The target is the bacterial bifunctional deaminase-reductase C-terminal domain-containing protein from Alphaproteobacteria.

Target sequence: MTGAARPRVTLKLATSLDGRIALANGASQWITGPESRAEVHRMRAAHEAILTGIGTVLADNPRLTARPEGGCDRQPDVVIMDSRDRTPSDAAVFAEAGRSVTLVPHRDLARAVARYNTVMIEAGAQIAAAAIAADLVDRIEWFRAPVMLGGDGLPVVAALGLETLEAAPIFKRTGIRERGADLQESYERIR

Starting design, a 63-residue minibinder: GLAVDDVFGHRRVTVTGRKGLRVIRLIPLPDNADDDEVQAELDRQAAAFARRARAIVDYHERQ

The two are predicted to dock like this:
Amino acid sequence: MTGAARPRVTLKLATSLDGRIALANGASQWITGPESRAEVHRMRAAHEAILTGIGTVLADNPRLTARPEGGCDRQPDVVIMDSRDRTPSDAAVFAEAGRSVTLVPHRDLARAVARYNTVMIEAGAQIAAAAIAADLVDRIEWFRAPVMLGGDGLPVVAALGLETLEAAPIFKRTGIRERGADLQESYERIR
Amino acid sequence: GLAVDDVFGHRRVTVTGRKGLRVIRLIPLPDNADDDEVQAELDRQAAAFARRARAIVDYHERQ
């Protein structure tokens, strides 16, 4: 028996039309609208754990709770990649009782999520890039708002270091849905 | 309470509060984890985290 099955990993992205997650000055709330945020709550309820990074915790202080219409019986666990032990003791993620918040003092995403069956990544560009580069991402859920932020805005995915187009990881679109003024596109990894 | 176990190549340290908040650290196990001095260092790191995690739990579960 080979042990636990590999986790299914969803990378959630929320961007402007031109693929940005924030202005150069860091302003980021709110790029996507309330209908997109409502769907994210339903998605959180459907995953065992939410993985984020210390950057997101420090910038947004998110609760990472699932509050879907109709409620839910459990909250996802939270995994925070925090190699330098910077998570504030009063971070909002700790306010939700009855779940686990795991602080990971290293950068190895695969090891951080290995214990779960399903994980959704809600993180910044560096973790998104690391997850893609490590070929951990099985599904992308991309929420795209009808605004332009410009090339000085922060990219949704940091450097992948690709030297040829043939090396680019490929995904197949499996769905498109409107979320208010935003567009949600679903993708599955082709290997 | 405090629970310590090894899982997925980590020493997992879990502090659980009365209201069910669990604060966890995954301390990576080095290649030489069977060394007594390495085990003593892992124990020191677990104890230090447990104190920090207790403070976190107490802050968020205070009445």

Every structure and every outcome below is computed, by modelling each complex and judging the modelled interface; nothing here is measured.

The first design makes three substitutions in the starting binder: V to T at position 23, I to F at position 56 and Y to I at position 59. Target binding is predicted to be greatly diminished, so the starting design remains the current lead. In that lead, V23 on the third strand lies against the target's F94, while I56 on the helix touches S89 and F94, and Y59 rests on D90. The model places the triple mutant too uncertainly for its new contacts to be read. Threonine may suit F94 poorly because it sets a polar hydroxyl against a greasy ring, but the three changes cannot be separated.

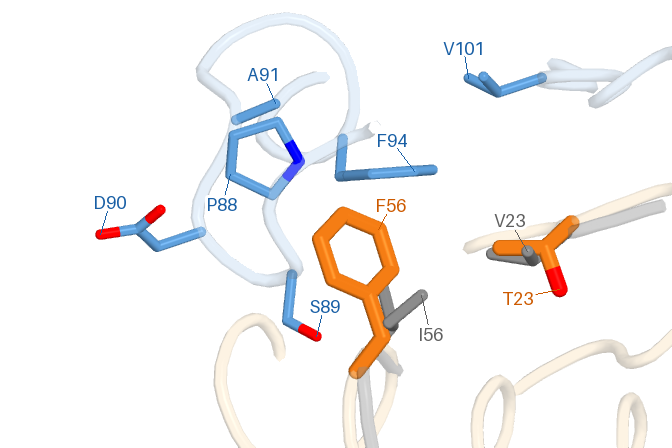
Close-up of V23T and I56F, laid onto the earlier design's pose, with the old side chains gray, the new ones orange and target residues, including S89, F94 and V101, blue. Throughout, dashed lines are the polar contacts of just the one model drawn; some don't hold up in repeat predictions, and the text doesn't count them.

The second design changes R to Q at position 25 and L to I at position 29. It seems that this pair, placed in the current lead, is unfavorable to binding, by the model's estimate, and the lead stands. R25, on the third strand, packs against the target's P105; L29, in the loop that follows, only grazes R111. No reliable placement is available for the mutant. Glutamine is shorter than arginine and probably covers less of P105, though L29I may contribute.

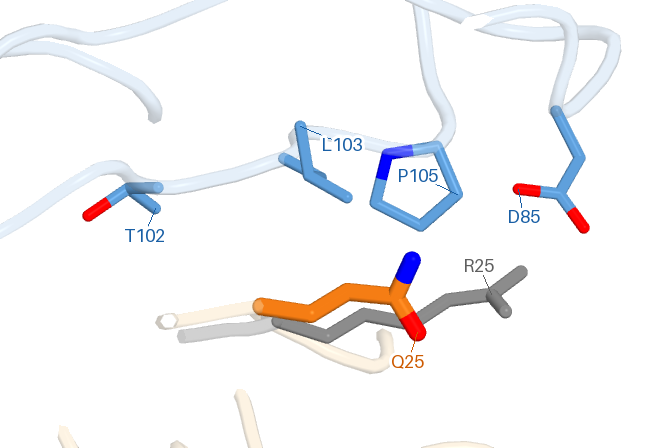
Close-up of R25Q, laid onto the earlier design's pose, near the target's D85, L103 and P105.

The third design carries R to W at position 22 and L to A at position 26, both on the third strand. With them, the binder is probably much weaker than the current lead, which is kept. R22 pairs through its backbone with the target's R99 and V101, and its side chain reaches S100. L26 pairs through its backbone with L103 and covers T102. The mutant's pose is too doubtful to show which of these survive. Alanine offers far less surface than leucine, a plausible part of the loss, but the tryptophan is not tested alone.

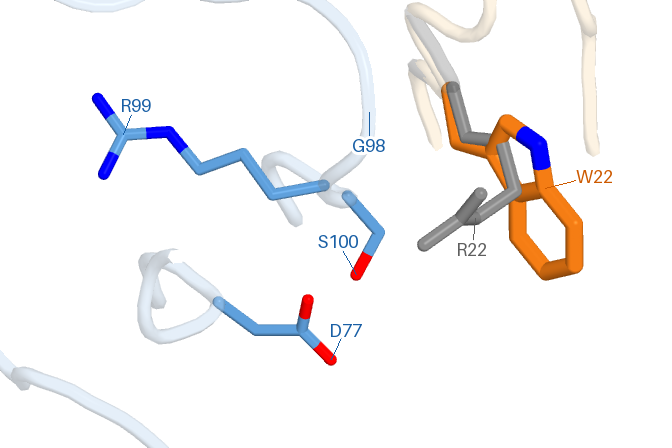
Close-up of R22W near the target's D77, G98, R99 and S100.

The fourth design has a single substitution, K to R at position 19, in the loop before the third strand. Think of it as a neutral edit for binding, at least in the prediction; the current lead is retained. Lysine makes only slight contact with the target's A97 and G98, and arginine does the same. Both side chains are positively charged, and so marginal a position probably has little to gain from the exchange.

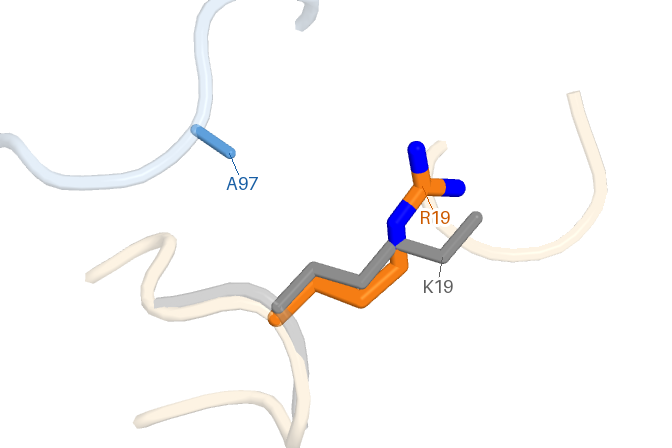
Close-up of K19R beside the target's A97.

The fifth design combines L to Y at position 21, R to E at position 22 and L to F at position 26. The modelled binding is diminished, and the lead does not change. L21 sits against the target's F94, next to the backbone pairing of R22 and L26 described above. The mutant's own contacts cannot be read with confidence. Glutamate might be expected to attract the nearby R99, so charge does not explain the result; crowding from the two larger rings is one possibility.

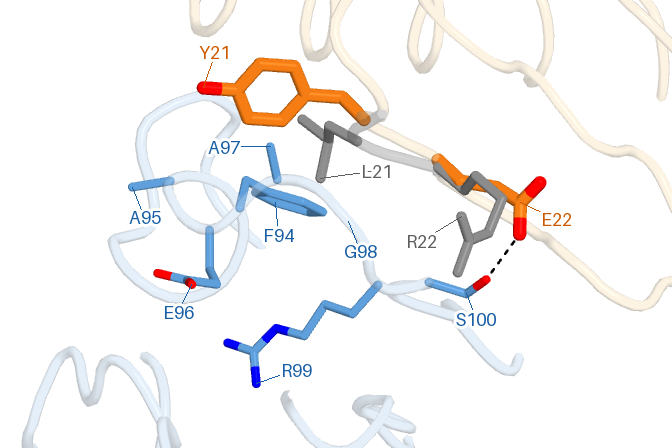
Close-up of L21Y and R22E near the target's F94, E96, R99 and S100.

The sixth design changes F to L at position 8 and I to K at position 24. It seems that the pair is highly favorable to binding, as predicted, and both substitutions are carried forward in a new lead. In the loop at position 8, phenylalanine touches the target's A114 and R115, whereas leucine keeps only A114. On the third strand, I24 packs on T102; K24 keeps that contact and the backbone pairing with V101 and L103, and adds packing and a hydrogen bond to S100. A polar, flexible side chain probably suits this serine and threonine better than isoleucine does, although F8L is not tested separately.

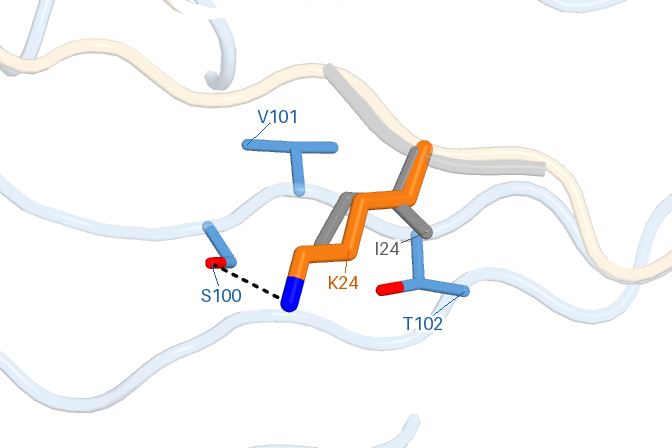
Close-up of I24K near the target's S100, V101 and T102.

The seventh design makes one change to this lead, R to H at position 52 on the helix. Carrying it, the binder is probably far weaker than the current lead, which stays in place. R52 forms a salt bridge with the target's D85, and its side chain hydrogen-bonds to the backbone of T87. H52 makes only faint contact with D85 and S89. Histidine is shorter and mostly uncharged at neutral pH, which probably explains the lost salt bridge.

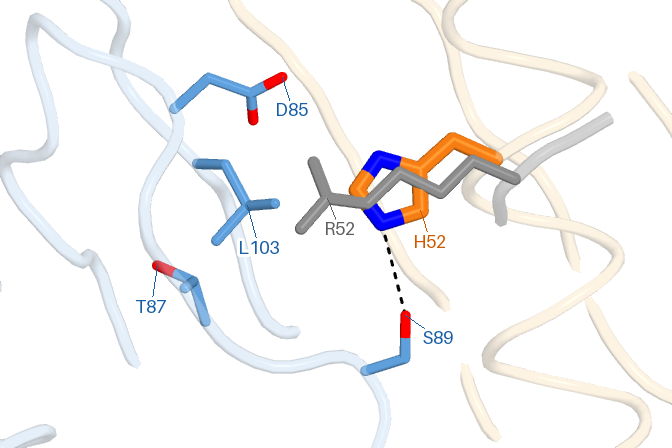
Close-up of R52H near the target's D85, T87 and S89.

The eighth design pairs L to M at position 26 with H to Y at position 60. Think of the pair as a severe downgrade to binding, in the model's view; neither is kept. H60, on the helix, hydrogen-bonds through its side chain to the backbone of the target's S89 and packs on D90, F94 and A95. L26 holds its usual place over T102. The new pose is not trustworthy enough to interpret. Tyrosine is bulkier than histidine and may not fit the same space, but L26M could also matter.

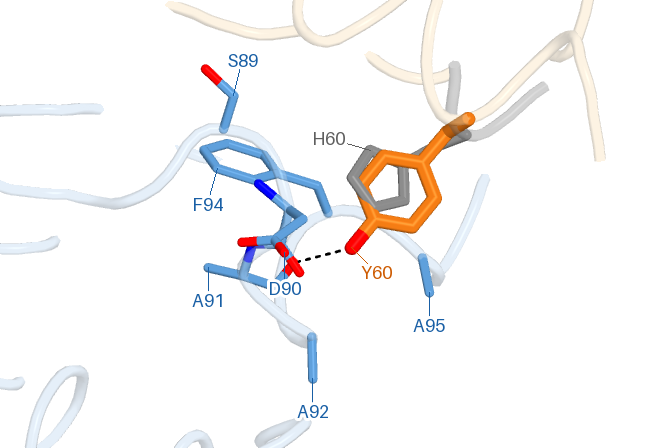
Close-up of H60Y near the target's S89, D90, F94 and A95.

The ninth design substitutes Y for R at position 25. Target binding is predicted to be enhanced, and the design becomes the current lead. In this context R25 forms a salt bridge with the target's D85 and packs on P105. Y25 gives up both contacts and packs on L103 instead, while the binder's F49, on the helix, now covers P105. The likely gain is an aromatic ring against a greasy leucine, and R52 still pairs with D85.

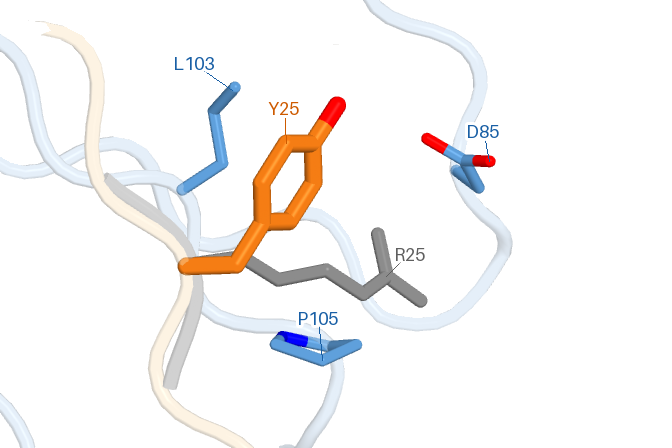
Close-up of R25Y near the target's D85, L103 and P105.

The tenth design changes F to L at position 49 and H to A at position 60. It seems that together they are unfavorable to binding, according to the prediction, and the current lead is unchanged. F49 packs on the target's P105, but L49 finds no lasting contact. H60 hydrogen-bonds to the backbone of S89 and A91 and packs on D90 and F94; A60 retains only F94. Alanine has no polar group with which to replace those hydrogen bonds, a probable cost, though the loss at P105 may count as well.

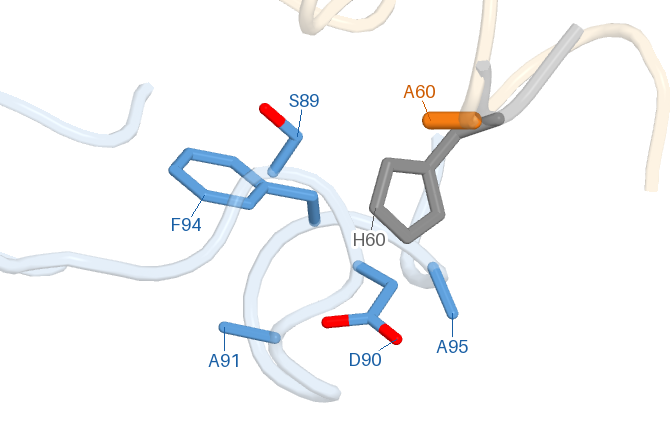
Close-up of H60A near the target's S89, D90, A91 and F94.

The eleventh design brings G to Y at position 9, K to R at position 24 and R to K at position 52. Carrying all three, the binder is probably stronger than the current lead, and it takes over that role. G9, in a loop, has only a backbone hydrogen bond to the target's R111; Y9 packs on R111 and A114. R24 keeps the contacts of K24 and hydrogen-bonds to S100, despite lying near the like-charged R115. K52 preserves the salt bridge with D85. Elsewhere, H10 gains packing on H106, and L21 moves from F94 to E96 and A97. The added surface of tyrosine is a likely contributor, but no single change can be credited.

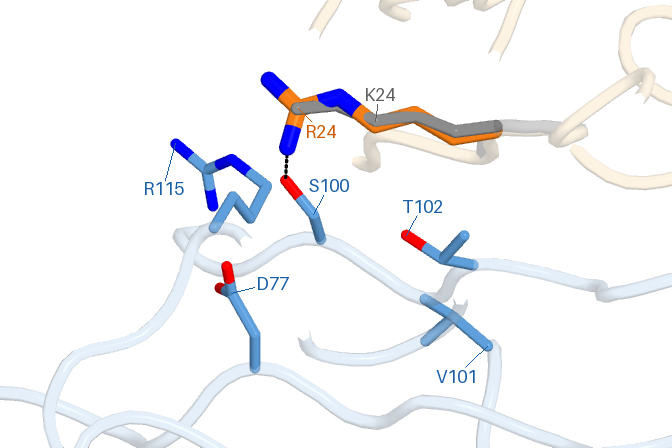
Close-up of K24R near the target's S100, T102 and R115.

The twelfth design alters Y to F at position 9 and K to I at position 19. Think of this combination as a downgrade to binding, on the computed evidence; the lead holds. F9 packs on the target's R111 and A114 just as Y9 does, and position 19 still only brushes A97. L21 shifts back from E96 and A97 to F94, and R22 gains a backbone hydrogen bond with R99. These contacts do not clearly explain the decline.

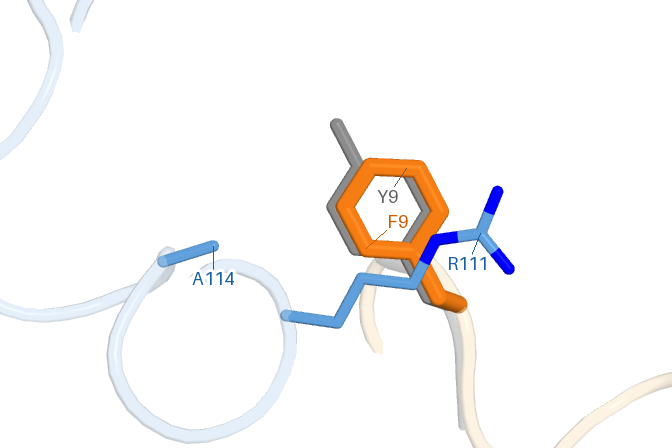
Close-up of Y9F near the target's R111 and A114.

The thirteenth design repeats K to I at position 19 and adds Y to A at position 59. The modelled binding is severely diminished, and neither substitution is kept. Y59, on the helix, packs on the target's D90. The mutant has no dependable pose, so its contacts are unknown. Alanine is probably too small to replace the tyrosine's surface, though K19I is also present.

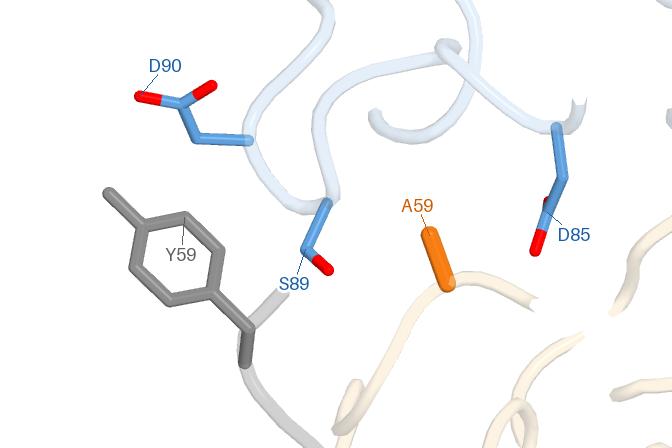
Close-up of Y59A, laid onto the earlier design's pose, near the target's D85, S89 and D90.

The fourteenth design changes Y to Q at position 25 and I to W at position 56. It seems that the pair is strongly unfavorable to binding, if the model is right, and the current lead remains. Y25 packs on the target's L103, and I56 on S89 and F94. The mutant's interface is again unresolved. Glutamine lacks the aromatic surface that tyrosine offers L103, and tryptophan may be too large for its site; the design cannot tell these causes apart.

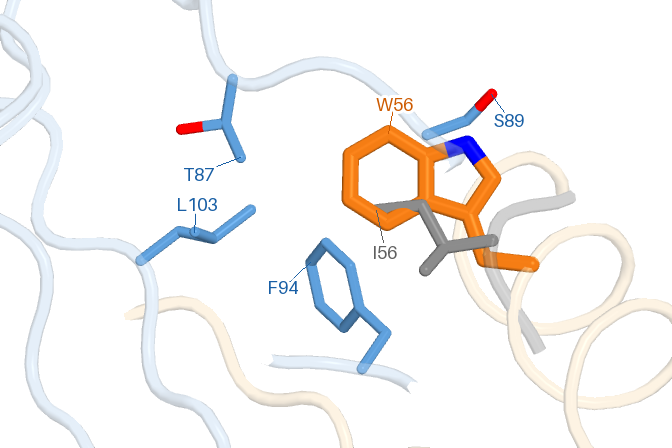
Close-up of I56W near the target's S89, F94 and L103.

The fifteenth design replaces R with I at position 22. Carrying it, the binder is probably no different from the current lead, which is not replaced. I22 keeps the packing on the target's R99 and S100 and the backbone pairing with V101. Nearby, L21 gains contact with A95, while H10 loses H106. The arginine's charge is probably dispensable here.

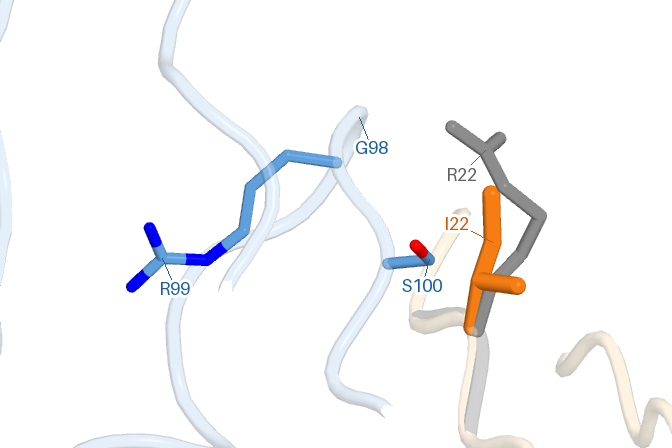
Close-up of R22I near the target's G98, R99 and S100.

The overall best is therefore the eleventh design, predicted to be far better than the starting binder.

Final design: GLAVDDVLYHRRVTVTGRKGLRVRYLIPLPDNADDDEVQAELDRQAAAFARKARAIVDYHERQ

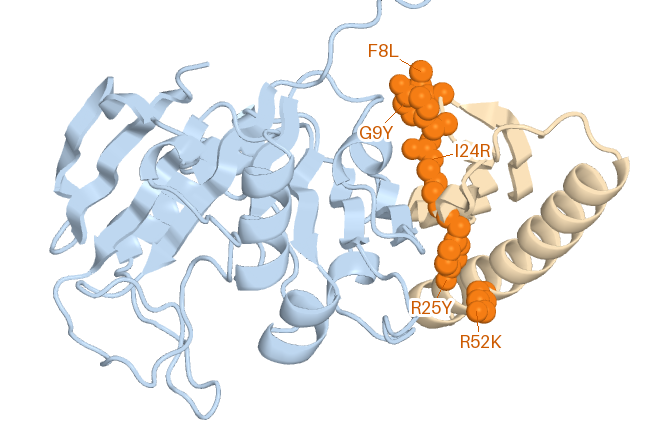
The whole final complex, with the target pale blue, the binder pale orange and the side chains that differ from the start shown as orange spheres.

What this target appears to want, so far as the predictions go, is a binder strand paired along its S100 to L103 stretch, flanked by a helix and a loop. On the strand, position 24 favors a long, positively charged side chain that can reach S100, and position 25 favors tyrosine against L103 over arginine or glutamine. Leucine at 26 is the safest choice, since alanine, phenylalanine and methionine all appear in weaker designs, though never alone. Position 22 tolerates isoleucine, so its backbone pairing probably matters more than its charge.

On the helix, position 52 needs a positive charge for D85: arginine and lysine both serve, while histidine alone is costly. Isoleucine at 56, tyrosine at 59 and histidine at 60 are best left in place, as is phenylalanine at 49 over P105, although their replacements were tested only in combination. In the loop, tyrosine at 9 is part of the best design, and position 19 accepts either lysine or arginine. The predictions advise against removing the charge at 52, trimming side chains that cover the target, or forcing larger rings into the sites at 56 and 60.